# Mutating a nanobody against a DUF2829 protein

The target is a DUF2829 domain-containing protein from Hyphomicrobiales, and the sequence used may represent one domain of it.

Target sequence: MITSHEAIKAVREGHRIARSGWNGKGMYVYRYDVEGFKPVLVICTASGAHQMGWVFSQDDIFSDDWEIIQ

The binder is a nanobody (VHH) of 122 residues. Numbering runs sequentially along each chain and follows no antibody scheme.

Starting design: QVQLQESGGGLVQAGGSLRLSCAASGNIFSIRGMGWYRQAPGKEREFVASIESSGSTNYADSVKGRFTISRDNAKNTVYLQMNSLKPEDTAVYYCAVLATLRGPGSGPRLYWGQGTQVTVSS

The predicted pose of the binder on its target:
């Protein structure tokens, strides 16, 4: 498990990240890029839908249960 | 499952103006923004302008100061005001939306319109 600081670095570098507290619901956050648009964070939700524009909540920022996943 | 409906292309004299519009519809779950790309004969498609859902805009250097991208308050519709047109602006202009679809399995991608021809005569 890693800090939110380490998780932010990892997702900016192209890794998928998730919190252990999401309890294996298959949720993860990743970076997406395409020419013409700024990079965006995307969450794959528990239902499998992808939502662009994901932001860290206060709880996410102050949690240390982050993981890098593949 | 995404439909993009473009309009506003045509033939115009150099120095003239055109306004393109595009509306996106379909089973869209999230939108990052919309934009315009163009492809001249024998060339690769190139970025022209985009407007993100936040309202942030971006322009290719070749069109800065001449083209203005905007959207109306009913999200999913984008406009490109093209002023001071030059013959080198002649191309097929494609509307695009950066979106994800409802339901599992689809990640982000650009969805494309059919394109509208802009021809600038000298």
């Amino acid at each position: 498990m890693i800090t939110s600081h380490e998780a932010i670095k990892a997702v900016r570098e192209g890794h998928r990240i998730a919190r252990s507290g999401w309890n294996g619901k298959g949720m993860y956050v990743y970076r997406y890029d395409v020419e013409g648009f700024k990079p965006v964070l995307v969450i794959c939700t528990a239902s499998g839908a992808h939502q662009m524009g994901w932001v860290f909540s206060q709880d996410d920022i102050f949690s240390d249960d982050w993981e890098i996943i593949q | 499952q995404v439909q993009l409906q473009e309009s506003g292309g045509g033939l115009v004299q150099a120095g003239g103006s055109l306004r393109l519009s595009c509306a996106a519809s379909g089973n869209i779950f999230s939108i990052r923004g919309m934009g315009w790309y163009r492809q001249a004969p024998g060339k690769e498609r190139e970025f022209v302008a985009s407007i993100e859902s936040s309202g942030s805009t971006n322009y290719a250097d070749s069109v800065k100061g001449r083209f203005t991208i905007s959207r109306d308050n009913a999200k999913n519709t984008v406009y490109l005001q093209m002023n001071s047109l030059k013959p080198e602006d002649t191309a097929v202009y494609y509307c695009a939306v950066l979106a994800t679809l409802r339901g599992p399995g689809s990640g982000p991608r650009l969805y494309w319109g059919q394109g509208t021809q802009v021809t600038v005569s000298s």

The site on the target combines strand residues (Tyr30, Tyr32, Val40, Val42, His50, Gln51 and Met52) with loop residues, chiefly Val34 through Lys38. The binder's CDR1 and CDR3 cover the strands, while CDR2 and part of the framework meet the loop.

All structures and binding effects described here are computed predictions, not experimental measurements. Each variant is built on, and compared with, the best design so far, called the reference.

## S50R/L98K/G107N

Under S50R/L98K/G107N, predicted affinity falls sharply, and no reliable complex emerges. In the starting design, the binder's Ser50 in CDR2 hydrogen-bonds to the backbone of target Gly36 and rests against target Phe37. In CDR3, Leu98 lies among target Tyr32, Val34, Phe37 and Met52, while Gly107 only grazes target Tyr30 and His50. Burying a charged lysine in leucine's hydrophobic surroundings is plausibly costly, although any of the mutations could contribute.

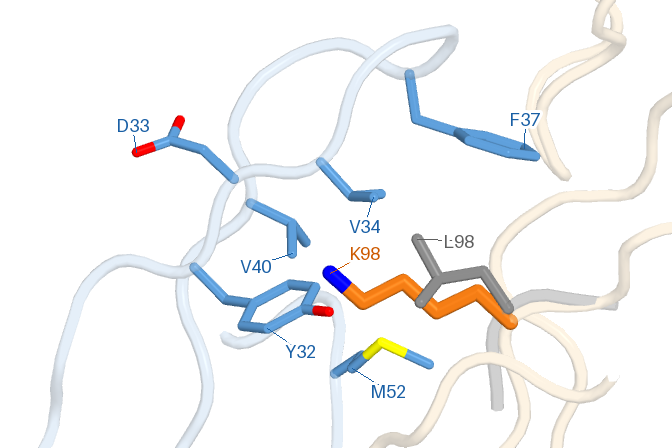
L98K laid onto the reference pose near target Tyr32, Val34, Phe37 and Met52, with the old side chain gray, the new one orange and target residues blue. These views use one predicted model apiece and draw its polar contacts as dashes; only those that persist from model to model count as bonds in the text.

## N58M

N58M leaves the binder with a tighter predicted hold. The binder's Asn58 in CDR2 hardly reaches target Gly36, whereas methionine lies against it. Glycine leaves the loop backbone exposed, and a flexible nonpolar chain may cover it well enough to offset the hydrogen bond that binder Arg32 loses to the backbone of target Lys38. This variant becomes the reference.

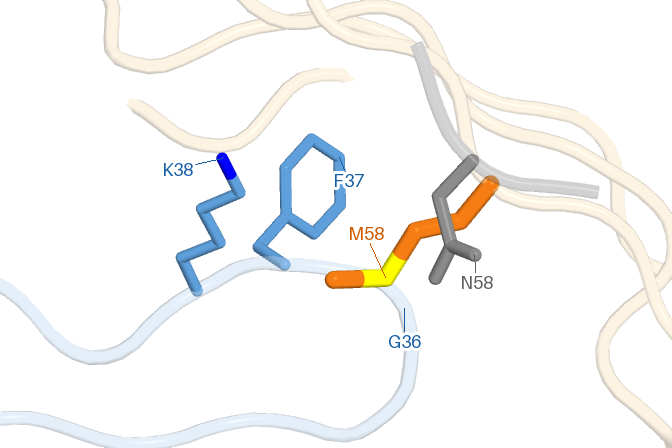
N58M beside target Gly36, Phe37 and Lys38.

## S30A/R32Y/G35L

The CDR1 variant S30A/R32Y/G35L merits a look because it severely impairs predicted binding. Alanine cannot make the hydrogen bond from binder Ser30 to the backbone of target Met52. Tyrosine keeps Arg32's contact with target Val40 and Met52 and adds Phe37, but gives up a bond to the target's Pro39 backbone. The new Leu35 also presses on target Phe37, and binder Glu52 loses its bond to the backbone of target Lys38. Extra packing apparently fails to repay the lost backbone bonds.

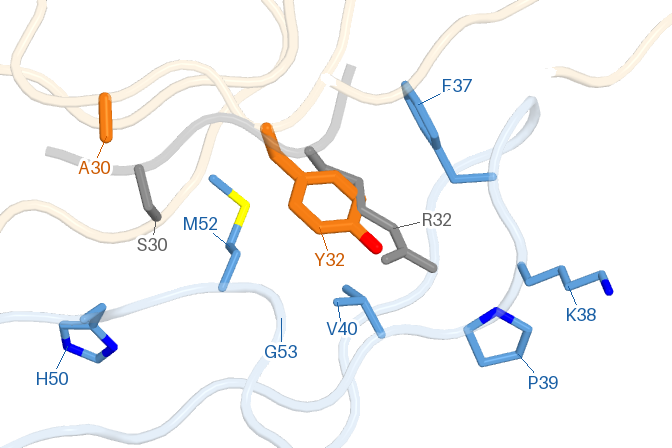
R32Y and S30A with target Phe37, Pro39, Val40 and Met52.

## S50G/A99V/G105S

For S50G/A99V/G105S, predicted binding strength shrinks greatly, and the binder cannot be placed with confidence. Glycine removes the Ser50 hydroxyl facing target Gly36. In CDR3, valine enlarges Ala99 at the edge of target Met52, and serine replaces Gly105, whose backbone bonds to target His50. A lost bond or a distorted CDR3 could each explain the result.

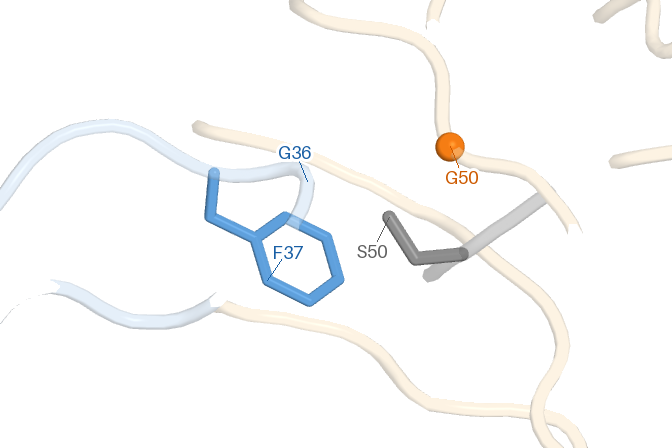
S50G next to target Gly36 and Phe37.

## G107K

Under G107K, modelled affinity goes down. Lysine lies against target His50, which glycine only brushed, and binder Pro108 joins it there. However, binder Phe29 leaves His50, and binder Ser30 and Arg32 lose their bonds to the target backbone at Met52 and Pro39. In this background, the CDR3 gain seems to come at CDR1's expense.

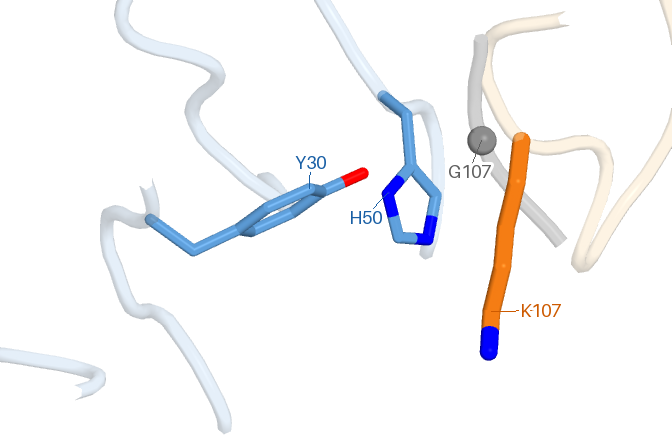
G107K near target Tyr30 and His50.

## G107E

G107E also loosens the predicted hold. Glutamate and binder Pro108 both gain contact with target His50, and binder Arg32 again loses its bond to the target's Pro39 backbone. Because opposite charges behave alike, added bulk or lost glycine flexibility is a likelier cause than charge.

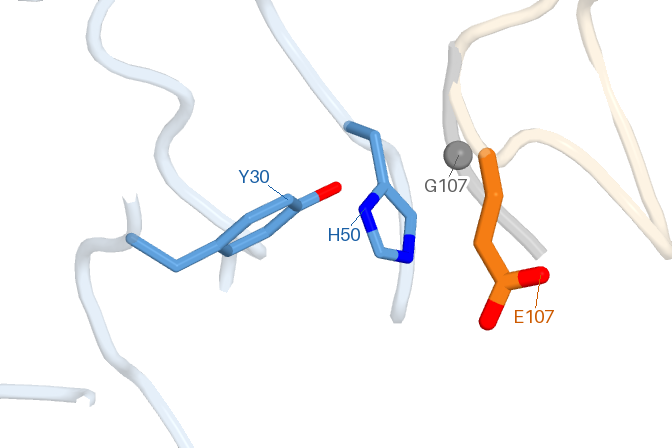
G107E near target Tyr30 and His50.

## F29I/G35V/G103K

F29I/G35V/G103K is instructive because it impairs predicted binding. The binder's Phe29 ring spans target Ala49, His50 and Gln51, but isoleucine reaches only Gln51. Lys103 in CDR3 finds no lasting partner. Val35 meets target Phe37, while the binder's framework Tyr37 loses its bond to the backbone of target Glu35. Binder Arg32 regains its backbone bond at target Lys38, but this apparently does not compensate.

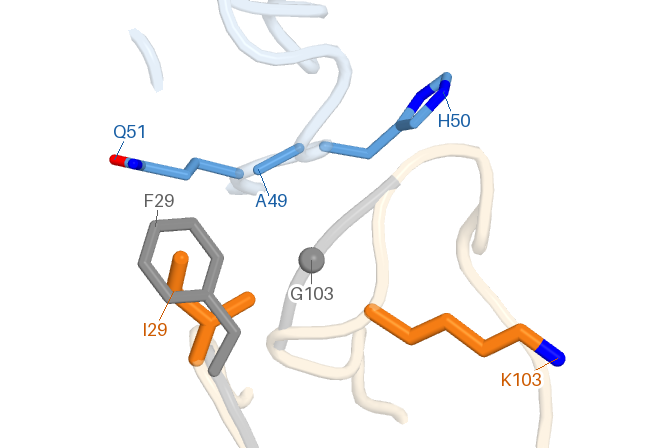
F29I and G103K by target Ala49, His50 and Gln51.

## S30Q/R32W/I51F

For S30Q/R32W/I51F, predicted binding strength grows. The binder's Gln30 preserves the bond to the backbone of target Met52, and its longer chain rests against Gln51 and Met52. Trp32 gives up arginine's bond to target Pro39 but covers target Val40, Met52 and Gly53, a largely nonpolar surface suited to a broad ring. Position 51 in CDR2 remains marginal to target Phe37. Binder Phe29, Thr100 and Pro104 each shed some contact.

The improved CDR1 coverage is a plausible explanation, though no mutation is tested alone. All three are carried forward in the new reference.

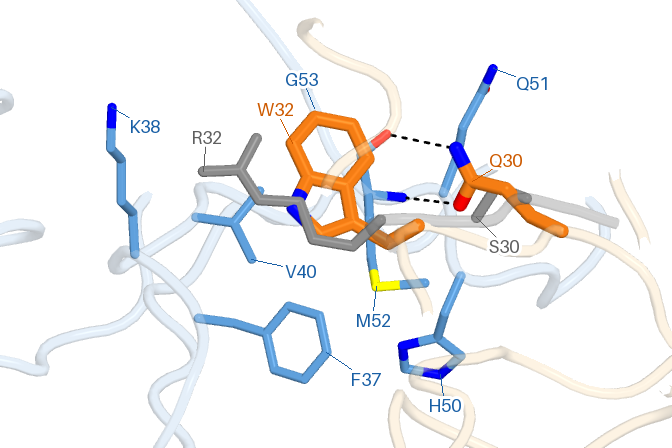
R32W and S30Q with target Val40, Gln51, Met52 and Gly53.

## G33E/S50L/G107K

Under G33E/S50L/G107K, predicted affinity drops steeply, leaving no dependable binding geometry. Glutamate puts a charge at CDR1 position 33, close to target Phe37, and leucine removes the Ser50 hydroxyl that bonds to target Gly36. Both could crowd the target loop. Lys107, near target His50, was unfavorable alone but did not prevent a complex from being modelled.

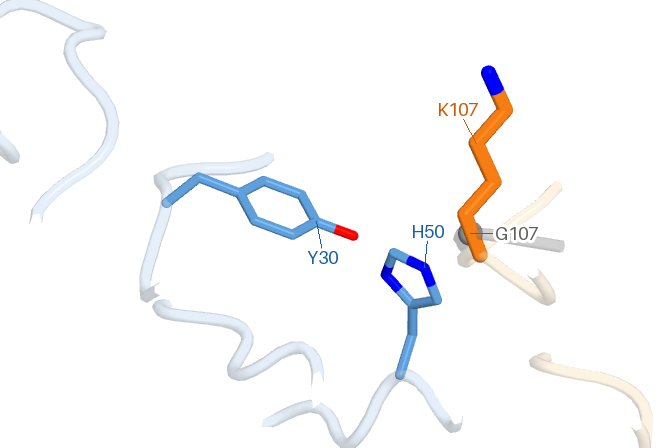
G107K laid onto the reference pose beside target Tyr30 and His50.

## P108A

P108A leaves the modelled hold looser. The binder's Pro108 in CDR3 nestles against target Tyr32, Val42 and Met52. Alanine gains a backbone hydrogen bond to target Tyr30 but no longer reaches Val42, and binder Leu98 slips off target Val34. Proline probably both fills this hollow and stiffens CDR3.

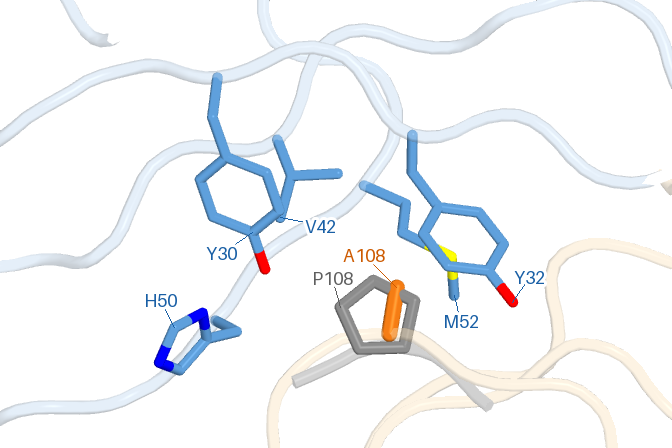
P108A among target Tyr30, Tyr32, Val42 and Met52.

## P108L

P108L deserves attention because it greatly impairs predicted binding, with no credible complex remaining. Leucine is hydrophobic like the target's Tyr32, Val42 and Met52, but it is larger than proline and lacks the ring that restrains the backbone. Together with the alanine result, this suggests that shape matters here beyond hydrophobicity.

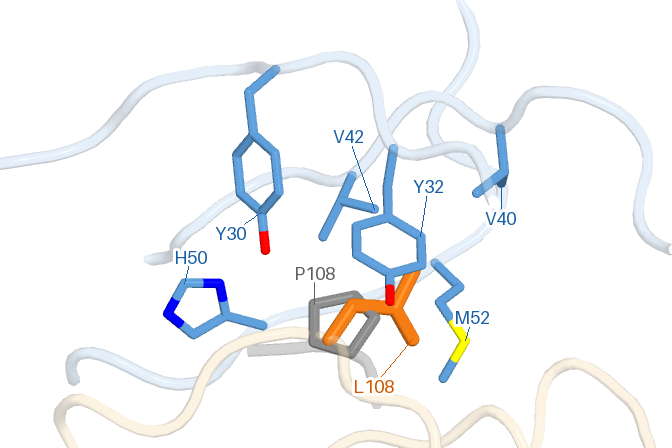
P108L among target Tyr30, Tyr32, Val42 and Met52.

## Q30H/S50T/P108V

For Q30H/S50T/P108V, predicted binding strength collapses, and the binder's placement becomes uncertain. Histidine may not reproduce Gln30's bond to the backbone of target Met52. Threonine retains a hydroxyl at position 50 but adds a methyl beside target Gly36 and Phe37, and valine removes the Pro108 ring. Each change is modest, yet each disturbs an established contact, so their effects cannot be separated.

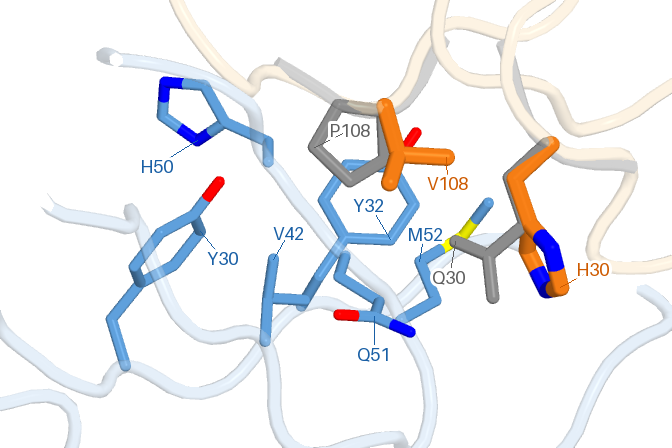
P108V and Q30H laid onto the reference pose near target Tyr32, Val42, Gln51 and Met52.

## G33L/S50A/P108F

Under G33L/S50A/P108F, modelled affinity goes far down, again without a trustworthy complex. Leucine adds bulk near target Phe37, alanine removes the hydroxyl facing target Gly36, and phenylalanine is probably too large for the space proline occupied. Every Ser50 replacement has given this result, though always alongside other mutations.

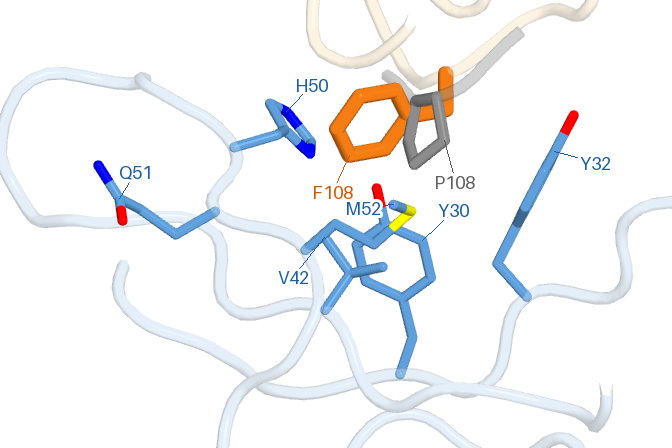
P108F with target Tyr32, Val42, His50 and Met52.

## S56A

S56A leaves the predicted hold about as it was. The binder's Ser56 in CDR2 hydrogen-bonds to target Lys38, whereas alanine makes only glancing contact. A bond to a flexible lysine may be worth little when water can take its place. The reference keeps serine.

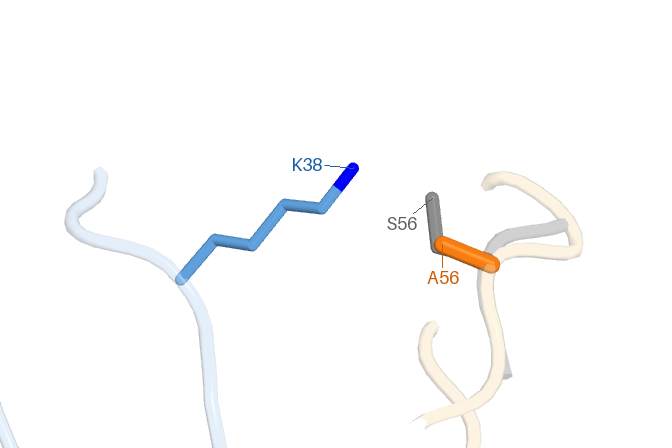
S56A beside target Lys38.

## S53W/T100I/G107K

S53W/T100I/G107K is worth examining because it improves predicted binding. In CDR3, Thr100 contacts target His50 and bonds to its backbone. Isoleucine gives up that bond but spreads across target His50, Gln51 and Met52, while Lys107 also lies against His50. Position 53 in CDR2 has no lasting target contact as either serine or tryptophan. Binder Phe29 withdraws from target Ala49, and binder Gln30 from target Gln51.

Since G107K alone was unfavorable in an earlier reference, Ile100's wider nonpolar contact is an attractive explanation, but it is not isolated, and lysine may behave differently in this background. This variant becomes the reference.

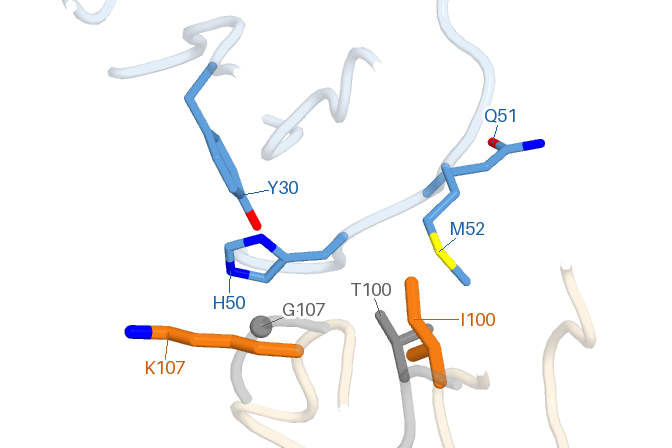
T100I and G107K with target Tyr30, His50, Gln51 and Met52.

## Q30H/G35V/L110M

For Q30H/G35V/L110M, predicted binding strength shrinks greatly. The binder's His30 still touches target Met52 but loses the backbone bond. Met110 in CDR3 keeps leucine's contact with target Val34. Val35 presses on target Phe37, while binder Phe47, Glu52 and Met58 lose interactions with target Glu35, Lys38 and Gly36, respectively. This pattern suggests that bulk at position 35 shifts the target loop, although histidine may share the cost.

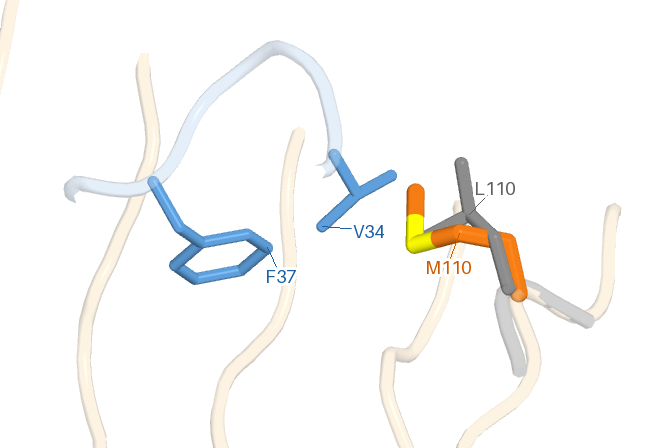
L110M near target Val34 and Phe37.

## G33F

Under G33F alone, predicted affinity falls sharply. The new ring meets target Phe37, which glycine scarcely approached. Yet binder Ser50 and Glu52 lose their bonds to the target backbone at Gly36 and Lys38, and binder Phe47 leaves target Glu35. Glycine probably provides the clearance that lets this loop sit against CDR2, so an appealing aromatic contact comes at a high price.

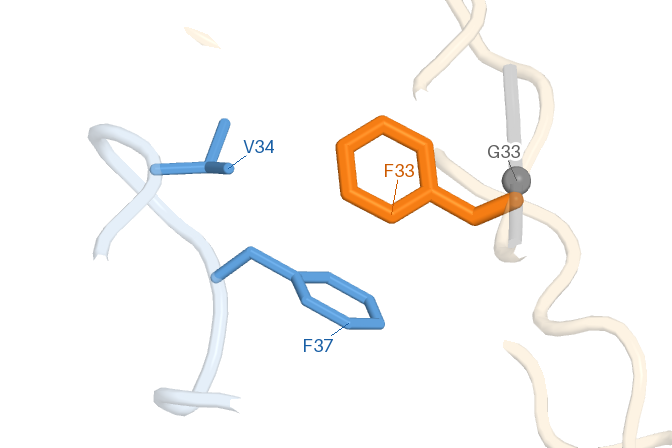
G33F near target Val34 and Phe37.

## F29Y/G33D/S106G

F29Y/G33D/S106G loosens the predicted hold. Binder position 29 stays peripheral to target His50 and Gln51, as does position 106 to His50. Asp33 lies against target Phe37, and although binder Tyr37, Phe47 and Met58 gain contacts along the loop, the bond from binder Ser50 to target Gly36 disappears again. The resemblance to G33F points toward position 33 as the cause.

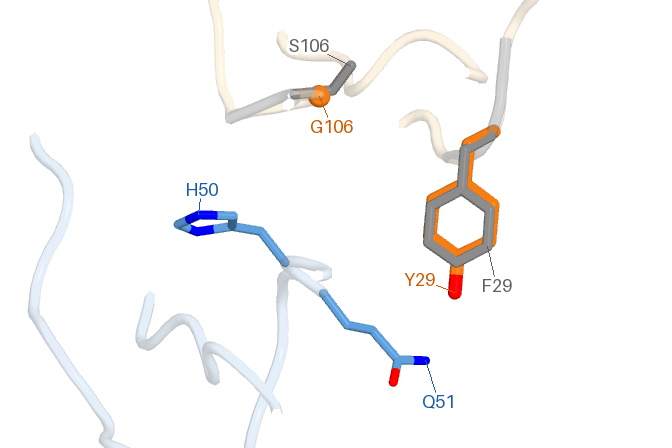
F29Y and S106G by target His50 and Gln51.

## F29Y/M58N/R109K

F29Y/M58N/R109K is informative because it hardly moves predicted binding. The binder's Tyr29 remains at the fringe of target His50 and Gln51, and Lys109 in CDR3, like arginine, only skims target Tyr32. Asn58 exchanges methionine's packing against target Gly36 and Phe37 for hydrogen bonds to the Gly36 backbone and Lys38. Asparagine lacked those bonds in the starting design, so methionine's advantage may depend on context. The reference is retained.

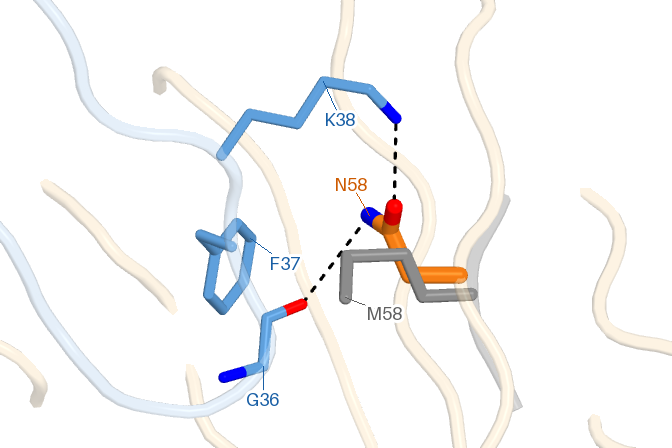
M58N beside target Gly36, Phe37 and Lys38.

## The resulting design

The best design overall carries S30Q/R32W/I51F/S53W/N58M/T100I/G107K. Its interface is modelled with confidence, and it is predicted to bind far better than the starting design.

Final sequence: QVQLQESGGGLVQAGGSLRLSCAASGNIFQIWGMGWYRQAPGKEREFVASFEWSGSTMYADSVKGRFTISRDNAKNTVYLQMNSLKPEDTAVYYCAVLAILRGPGSKPRLYWGQGTQVTVSS

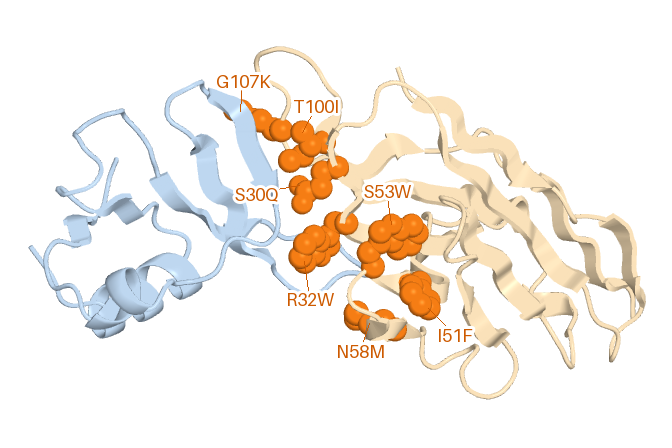
The whole final complex, with the target pale blue, the binder pale orange and side chains that differ from the start as orange spheres.

## What the target asks of a binder

Around target Met52, the predictions favor nonpolar coverage by binder Trp32, Leu98, Ile100 and Pro108, with a side chain such as Gln30 bonding to the target backbone. Pro108 is directly supported, since both a smaller and a larger replacement weaken predicted binding. The case for the others rests on contacts and combined mutations. Binder Leu110 extends the nonpolar surface to target Val34.

Along the target loop from Glu35 to Lys38, the predictions favor backbone hydrogen bonds from binder Tyr37, Ser50 and Glu52, flanked by packing from Phe47. Methionine suits binder position 58, although asparagine can serve when it forms hydrogen bonds. Binder position 56 tolerates losing its hydroxyl, and Phe51, Trp53 and Lys107 have no separately established benefit.

The changes to avoid are side chains at binder Gly33, and probably also bulk at Gly35, replacement of Ser50 and charge at Leu98. In these models, added contact with target Phe37 is a poor trade when it costs the hydrogen bonds to the surrounding backbone.